Designing a minibinder against bacterial ribosomal protein L30

The site on the bacterial 50S ribosomal protein L30 is mostly loop and rich in arginine, with a tyrosine and a valine set among the charges. A binder has to give up water from polar groups, replace the lost hydrogen bonds and still find something nonpolar to rest on. Arginine complicates the choice, since its charged tip pairs with acids while its long stem can lie against hydrocarbon.

Target sequence: MANTKKKSAAKNAGASKKLKVTLTHSRYGRKPGHALCVKGLGLRRVRDAVVVEAQPAILGMINQVAYLVRVEEV

Starting binder, a helical protein of 94 residues: SPEREEAIQRLYDEIDEFIDPFGEAADERFERILRNASAVGISPEEVLRMMQYVANGLDAEDRSHFIRRLIRIIEAGGPNAAYFRRFLLLILAQ

Here is the predicted structure of the unmutated complex.
Amino acid sequence: MANTKKKSAAKNAGASKKLKVTLTHSRYGRKPGHALCVKGLGLRRVRDAVVVEAQPAILGMINQVAYLVRVEEV
Amino acid sequence: SPEREEAIQRLYDEIDEFIDPFGEAADERFERILRNASAVGISPEEVLRMMQYVANGLDAEDRSHFIRRLIRIIEAGGPNAAYFRRFLLLILAQ
């Protein structure tokens, strides 16, 4: 888990855990679907961070915009 | 072109971070934005419109905080004060 933080695909062990998701790139100038994922995660501005549960829908949004965010276990 | 599209995305990253209330060294960061824009044929006027677009995406509280910061930068009298004054007038105009 710790070694693949930016590749958050498929390492979900099925146990609920909390992730800190930080926006590292602007949502502006991105594909509309990717901008919506950023908004859906509750991120508005670069450096915004949210703590989310590693639920399938949330992981799906994170995976869609993996190149725009940094993900850390908390 | 894909190369120009990537450059525009990088400019939006820089602009969004510049408008972020946590930013420091506003003149240096703005001058870097202009240099990077010029490298791909984006004029200072186009940069102004990109900045306006990003600023228009702020909610009311963030916009109020940003406007206060922008006024302080203008009052500090740096080399880009005239450009920042133009920016302020554009975002206040609606």
């Amino acid at each position: 888990m710790a070694n693949t933080k930016k590749k958050s695909a498929a390492k979900n062990a099925g146990a609920s855990k909390k992730l800190k998701v930080t926006l590292t790139h602007s949502r502006y100038g991105r594909k509309p679907g990717h901008a919506l994922c950023v908004k859906g995660l509750g991120l508005r501005r670069v450096r915004d961070a949210v703590v989310v549960e590693a639920q399938p829908a949330i992981l799906g949004m994170i995976n869609q915009v993996a190149y725009l965010v940094r993900v850390e276990e908390v | 072109s894909p190369e120009r599209e990537e450059a525009i995305q990088r400019l939006y990253d820089e602009i969004d971070e510049f408008i972020d209330p946590f930013g420091e060294a506003a003149d240096e960061r703005f001058e870097r934005i202009l240099r990077n824009a010029s490298a791909v044929g984006i004029s200072p006027e186009e940069v102004l419109r990109m900045m306006q677009y990003v600023a228009n995406g702020l909610d009311a509280e963030d916009r109020s905080h940003f406007i206060r910061r922008l006024i302080r930068i203008i009052e500090a009298g740096g080399p880009n004060a005239a450009y920042f004054r133009r920016f302020l007038l554009l975002i206040l105009a609606q």

Every structure and effect described here comes from a prediction model, with no binding measured. The starting binder lays helix 1 along the target loop from H25 to R30, brings helix 3 against target Y28, and points D59 and D62 at target R44. Each round mutates the template, meaning the best design so far. Mutations are always in the binder.

Round 1. Q9L+D13Y+E17F replaces three polar residues of helix 1. Q9 hydrogen-bonds to target R30, D13 hydrogen-bonds to target H25 and the S26 backbone while forming a salt bridge with R30, and E17 pairs with target R47. The variant's predicted binding falls far short of the template's. No reliable pose emerges, plausibly because so many polar partners vanish at once.

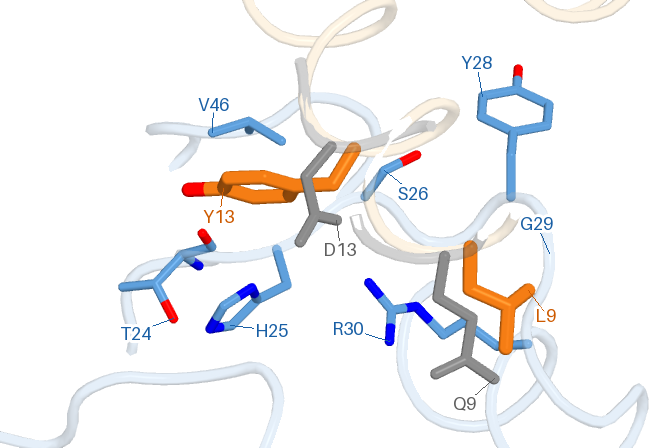
D13Y and Q9L near target H25, S26 and R30, with the variant laid onto the earlier pose (old side chains gray, new ones orange, target residues blue). Dashes in these pictures mark polar contacts in a single prediction; the text counts only contacts that most of the models share.

Round 2. Y12F+D13E+D20E is chemically conservative. Y12 rests on target Y28 and G29, D13 links target H25, S26 and R30, and D20 has no lasting contact. Basically, these mutations push predicted binding downward. The model cannot place the variant with confidence. The extra length of glutamate may upset the hydrogen bonds at position 13, though the missing tyrosine hydroxyl could also matter.

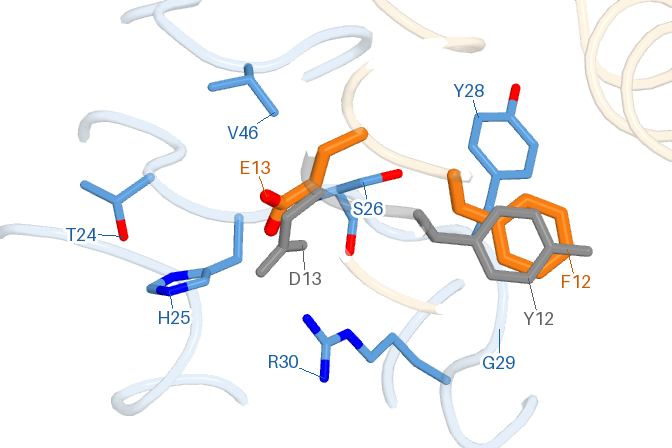
D13E and Y12F beside target H25, S26, Y28, G29 and R30.

Round 3. E17Y+D20L removes two acids from helix 1: E17, which pairs with target R47, and D20, which has no steady partner. What this does to computed binding is strengthen it greatly. Y17 hydrogen-bonds to the target T24 backbone and lies against T24, V46 and R47, while L20 settles on target R45, V46 and R47. Covering the valine and the arginine stems is probably worth more than an exposed salt bridge. Both mutations enter the template.

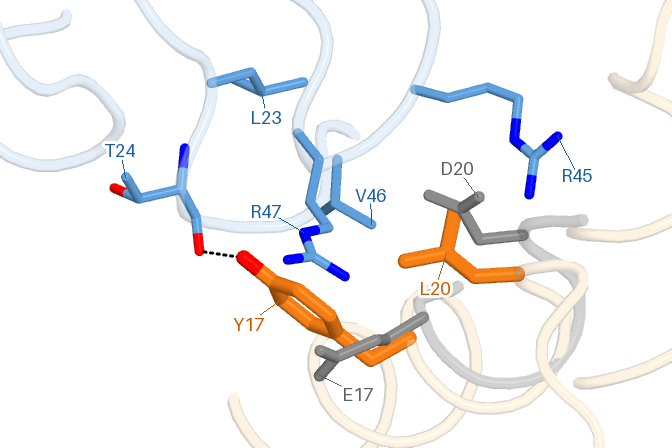
E17Y and D20L with target T24, R45, V46 and R47.

Round 4. Q9Y+Y53T+L58E alters Q9, hydrogen-bonded to target G29 and R30, along with Y53, which leans on target Y28, and L58, which leans on target R45. In the model, this variant badly underperforms the template. Y9 lies on target G29 and R30, and E58 gains a hydrogen bond to target Y28 and a salt bridge to R45. However, T53 only grazes target Y28, and Y17 no longer rests on target T24. Thinner cover over Y28 is one possible cause.

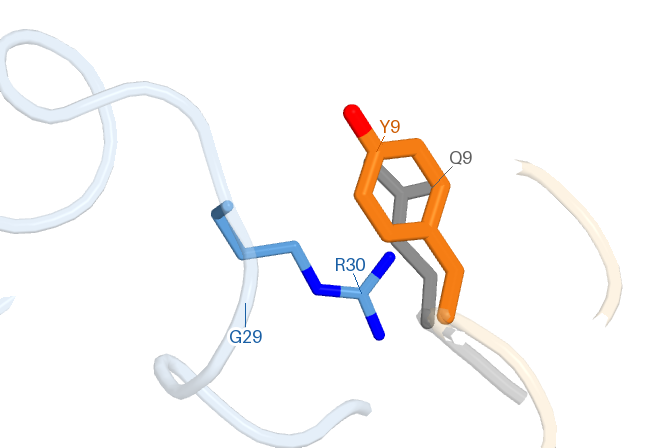
Q9Y beside target G29 and R30.

Round 5. Y12L+L20F+Y53W resizes three packing residues. Y12 and Y53 both touch target Y28, and L20 covers target R45 through R47. The combination pushes expected binding steeply downward, and no trustworthy pose remains. All three replacements are hydrophobic, which suggests that shape matters here as well as greasiness.

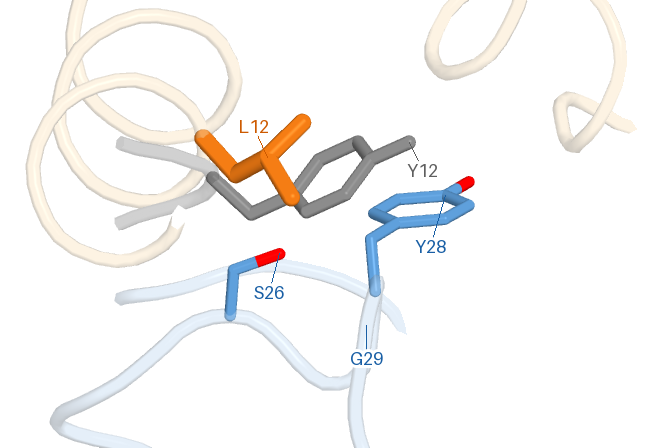
Y12L near target S26, Y28 and G29.

Round 6. V54I+H65E enlarges V54, which touches target Y28, and puts an acid at H65, which has no regular target contact. The predicted effect is to weaken binding severely. I54 still touches target Y28 and E65 finds no partner, so the contacts do not explain the drop. Crowding by isoleucine's extra carbon is only a guess.

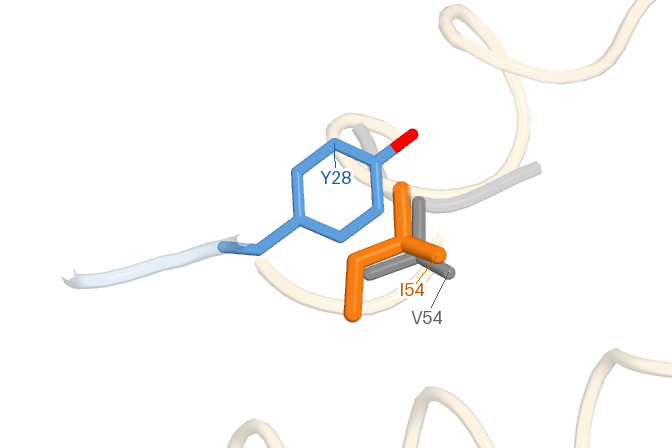
V54I next to target Y28.

Round 7. Y12K+D13G+D59V changes the ring lying on target Y28 and G29, the acid holding target H25, S26 and R30, and the acid paired with target R44. This variant's modelled binding trails the template's by a wide margin, with no dependable pose. Trading two acids for a net gain of positive charge probably suits this basic surface poorly, and glycine may also loosen helix 1.

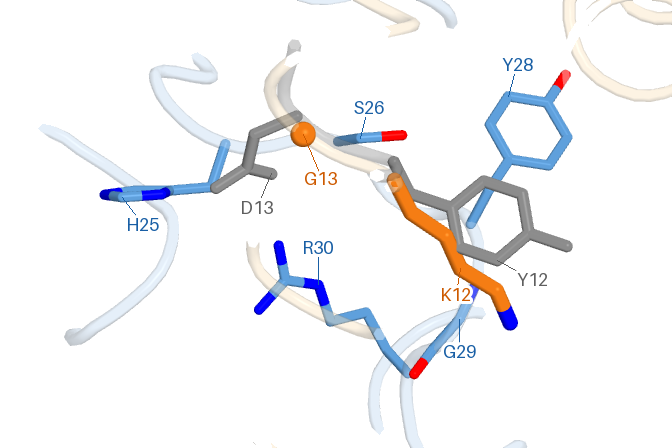
D13G and Y12K near target H25, S26, Y28 and R30, with the variant laid onto the earlier pose.

Round 8. Q9Y+F18A replaces the glutamine hydrogen-bonded to target G29 and R30 and trims F18, which makes no steady contact. Predicted binding goes sharply downward. Y9 rests on target G29 and R30 without the old hydrogen bonds, while Y17 leaves target T24 and hydrogen-bonds to R47 instead. Perhaps helix 1 has shifted, but either mutation could be responsible.

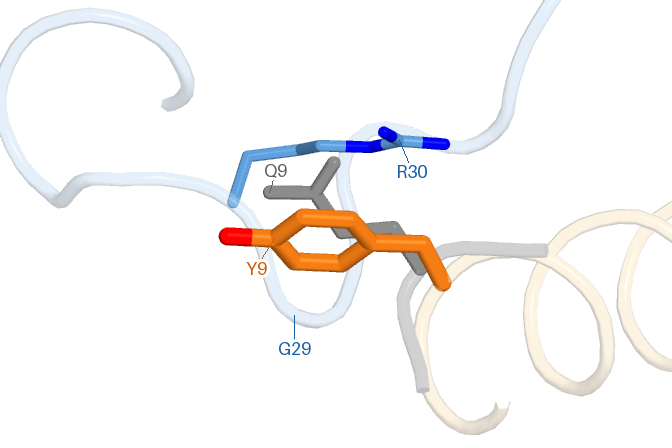
Q9Y with target G29 and R30.

Round 9. Q9D+D13Y+D16A rearranges the acids of helix 1. Q9 and D13 both engage target R30, and D16 hydrogen-bonds to target S26 while touching Y28 and V46. What these mutations do to computed binding is weaken it drastically. The pose becomes uncertain. An acid at position 9 apparently cannot make up for losing those at 13 and 16.

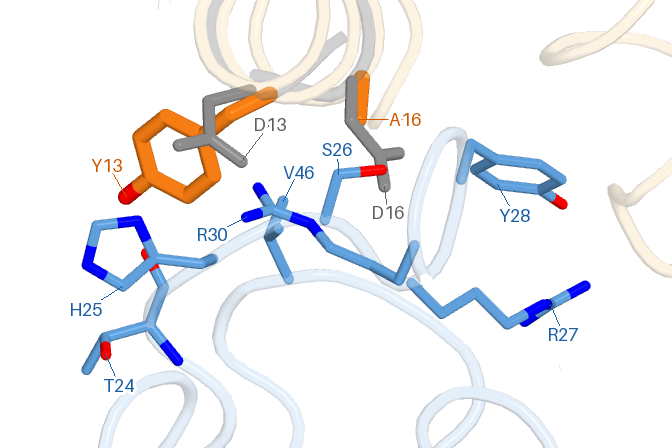
D13Y and D16A near target H25, S26, Y28, R30 and V46, with the variant laid onto the earlier pose.

Round 10. Q9Y+P21S+L58E changes Q9 at target G29 and R30, the loop proline P21, which has no steady contact, and L58 at target R45. The variant is predicted to outperform the template. Y9 lies on target G29 and R30 and keeps a backbone hydrogen bond to R30, and S21 remains without a partner. E58 hydrogen-bonds to target Y28 and forms salt bridges with R44 and R45, a good chemical match. Round 4 shared Q9Y and L58E, so keeping Y53, gaining S21, or both seem to make the difference. All three mutations join the template.

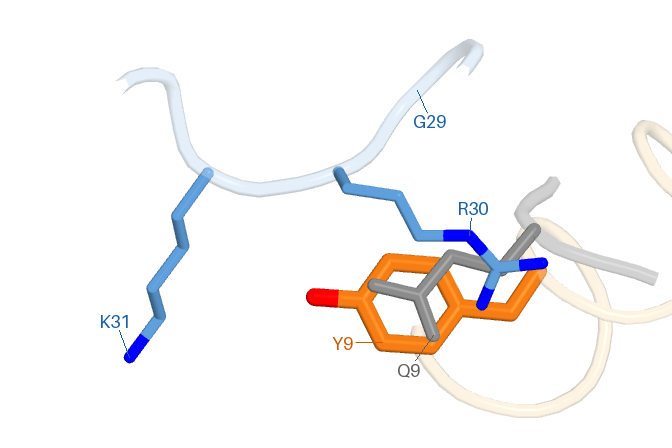
Q9Y near target G29, R30 and K31.

Round 11. L20R+D62H replaces the leucine on target R45 through R47 and the aspartate now paired with target R44 and R45. Basically, the pair sends modelled binding far downward. The model finds no convincing pose, likely because a positive charge arrives and a negative one leaves beside a cluster of arginines.

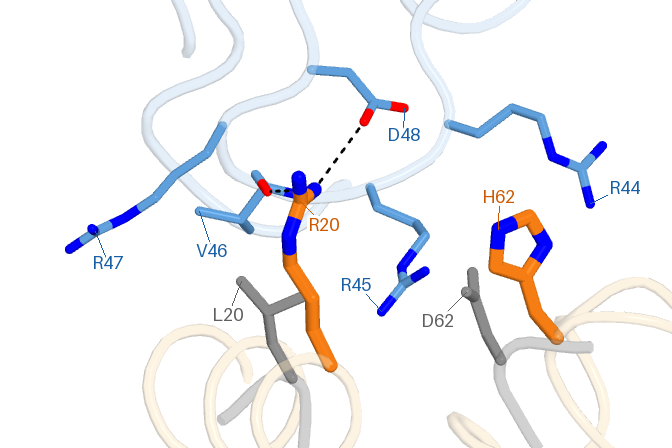
L20R and D62H near target R44, R45, V46 and R47.

Round 12. A60P+H65E changes two helix 4 residues, neither in steady contact with the target. Their predicted effect is to leave binding about as it is, so the template stands. Neither new residue finds a partner. That H65E is tolerated here points toward V54I as the trouble in round 6, although the template has since changed.

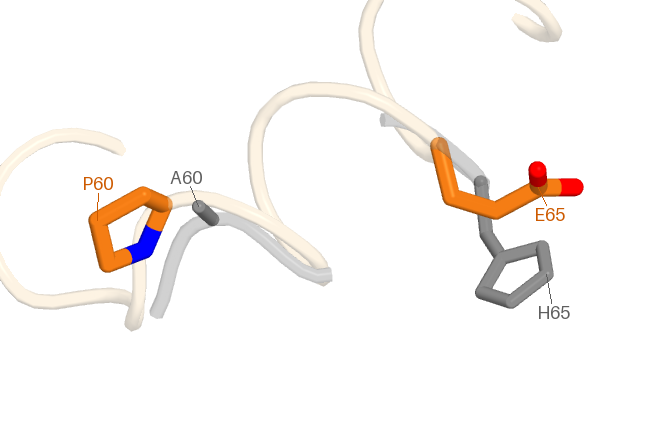
A60P and H65E, with no target residue close enough to draw.

Round 13. F18A+N36D+F87L alters helices 1, 2 and 5 at positions with no lasting target contact. The variant's computed binding parallels the template's, and it is not kept. The new side chains stay off the target, while binder G57 gains a backbone hydrogen bond to target Y28. Both F18A and Q9Y are present, so their cost in round 8 seems to depend on the rest of the sequence.

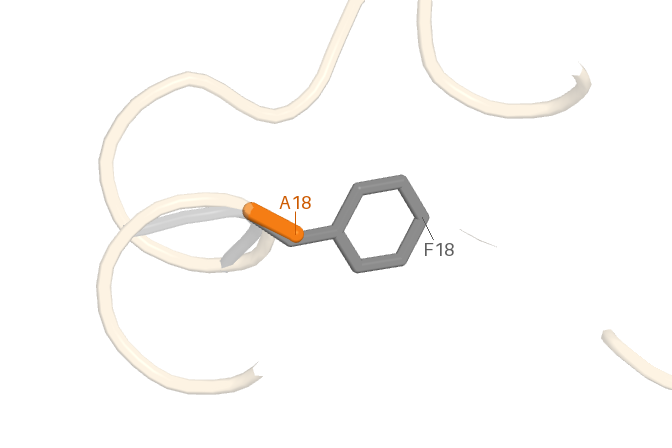
F18A, with no target residue near enough to show.

Round 14. Y12F+D16I+E58H changes three neighbors of target Y28. D16 also hydrogen-bonds to target S26, and E58 pairs with target R44 and R45. Together the mutations drive predicted binding far downward. The binder adopts a different pose, with F12 on target G60, M61 and Q64, I16 on target G33, C37 and Q64, and H58 just brushing target L36. The lost polar groups probably helped specify the original site.

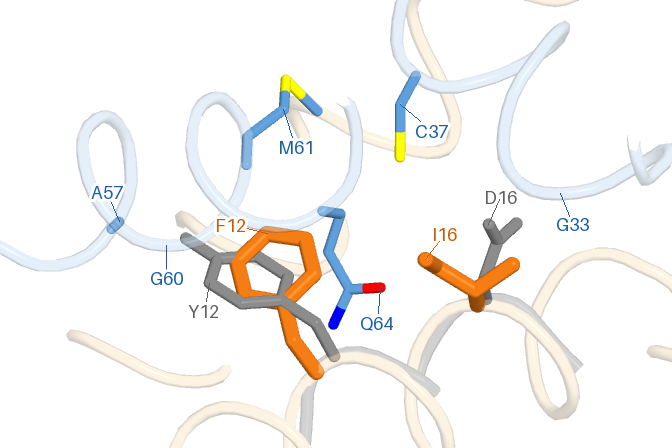
D16I and Y12F near target G33, C37, G60, M61 and Q64, with the old binder laid onto the new pose.

Round 15. E5R+F87L reverses a charge early in helix 1 and shrinks a helix 5 residue, neither of which steadily touches the target. What this does to expected binding is leave it essentially unchanged, and the template stays. Both remain off the target, and G57 again hydrogen-bonds through its backbone to target Y28. Positive charge appears tolerable away from the interface.

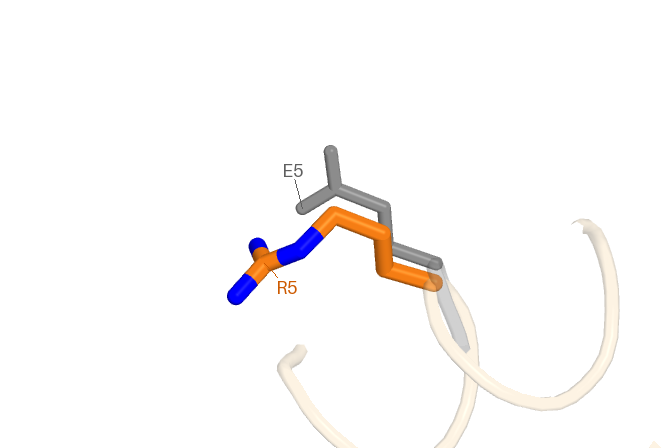
E5R, with no target residue within drawing range.

Round 16. Y9Q+A25R reverts the tyrosine lying on target G29 and R30 and changes the binder's loop residue A25, which has no steady partner. In prediction, the variant roughly matches the template, which is retained. Q9 hydrogen-bonds to target R30, R25 finds no partner, and V54 loses a backbone hydrogen bond to target Y28. The tyrosine therefore probably contributes little of round 10's gain.

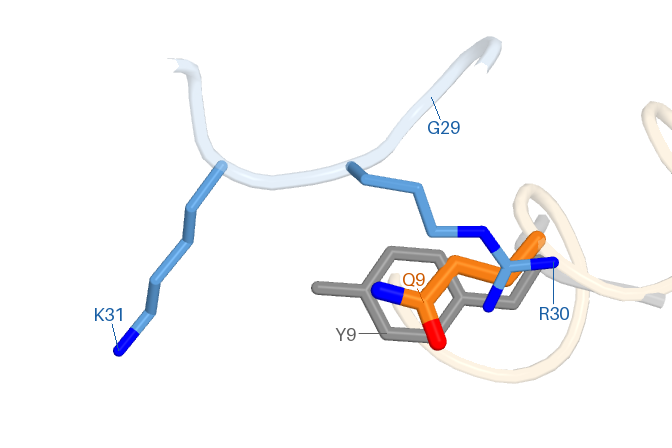
Y9Q beside target G29, R30 and K31.

Round 17. L20W+D62E enlarges both the leucine covering target R45 through R47 and the aspartate paired with target R44 and R45. This pushes modelled binding heavily downward. E62 keeps its salt bridges and E58 gains one to target R27, but W20 reaches only target R45. D16 loses target V46 and Y17 loses target T24, suggesting that the bulky ring displaces this end of helix 1.

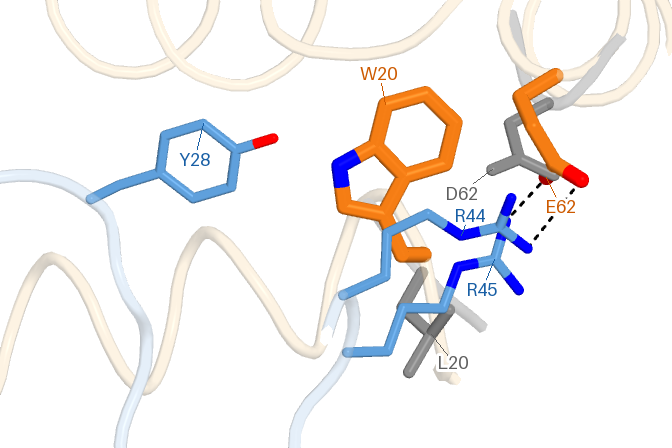
L20W and D62E near target Y28, R44 and R45, with the old binder laid onto the new pose.

Round 18. D16Y+G57D replaces the aspartate hydrogen-bonded to target S26 and the glycine whose backbone bonds to target R27. The computed effect is to weaken binding greatly, leaving no credible pose. Both positions sit close against the target loop and may lack room for larger side chains.

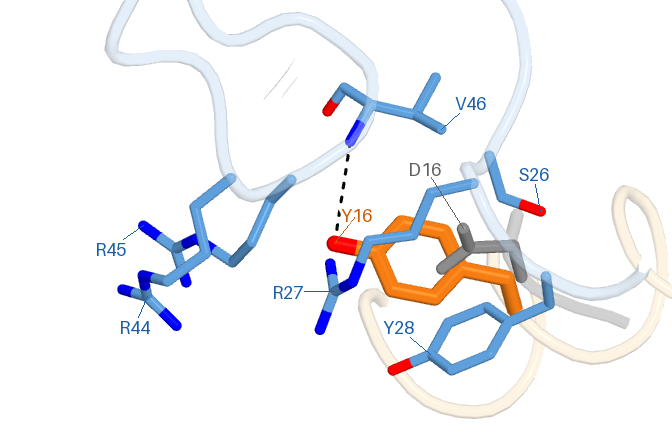
D16Y among target S26, R27, Y28, R44, R45 and V46.

Round 19. E6Q+L20H neutralizes E6, which has no steady contact, and replaces the leucine on target R45 through R47. The variant's predicted binding underperforms the template's. Q6 stays off the target and H20 touches only target R45. As in round 17, D16 loses target V46 and Y17 loses target T24, despite new contacts from G57 and E58. Since this recurs with two different rings, leucine's fit probably helps seat its neighbors.

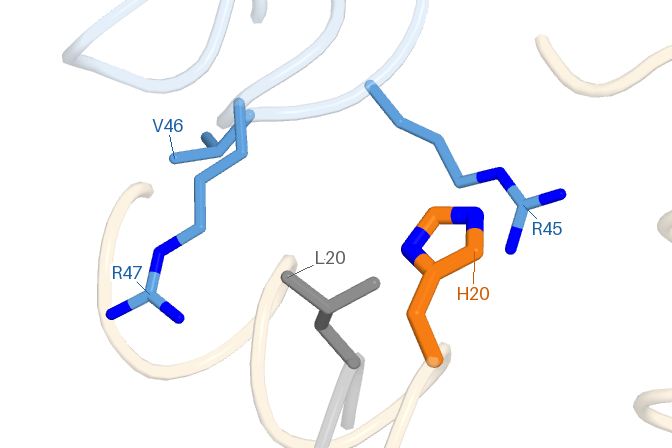
L20H near target R45, V46 and R47.

The best design overall is the round 10 template, carrying Q9Y+E17Y+D20L+P21S+L58E. It is predicted to bind far better than the starting binder, with a confidently modelled interface.

Final sequence: SPEREEAIYRLYDEIDYFILSFGEAADERFERILRNASAVGISPEEVLRMMQYVANGEDAEDRSHFIRRLIRIIEAGGPNAAYFRRFLLLILAQ

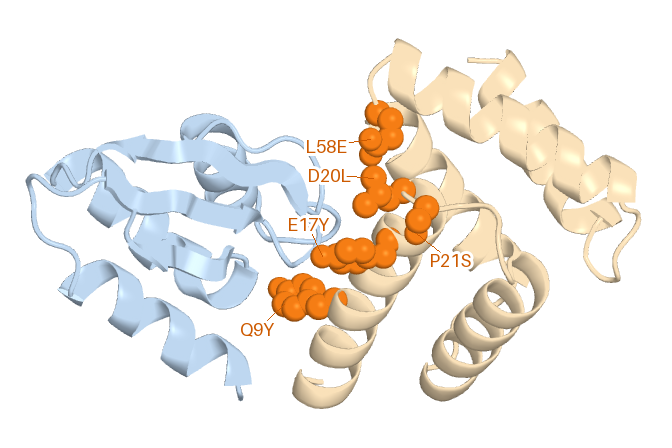
The final complex, with the target pale blue, the binder pale orange and the side chains that differ from the start as orange spheres.

The predictions favor a binder that treats the target's arginines in two ways. Around target V46 and the stems of R45 and R47, they favor nonpolar cover from binder Y17 and L20, with the tyrosine also hydrogen-bonding to the target T24 backbone. At the charges of target R44 and R45, they favor acids at binder positions 58, 59 and 62.

Along the target loop, the preferred residues are short aspartates at binder 13 and 16, with D13 serving target H25, S26 and R30, and D16 serving S26. Target Y28 is best surrounded by binder Y12, Y53 and V54, with G57 lying close against the loop. Binder position 9 accepts tyrosine or glutamine at target R30.

The predictions disfavor removing the interface acids, placing a ring or a positive charge at binder position 20, and resizing the residues around target Y28. Every round changes several residues together, so these preferences are firmer as a pattern than for any single mutation.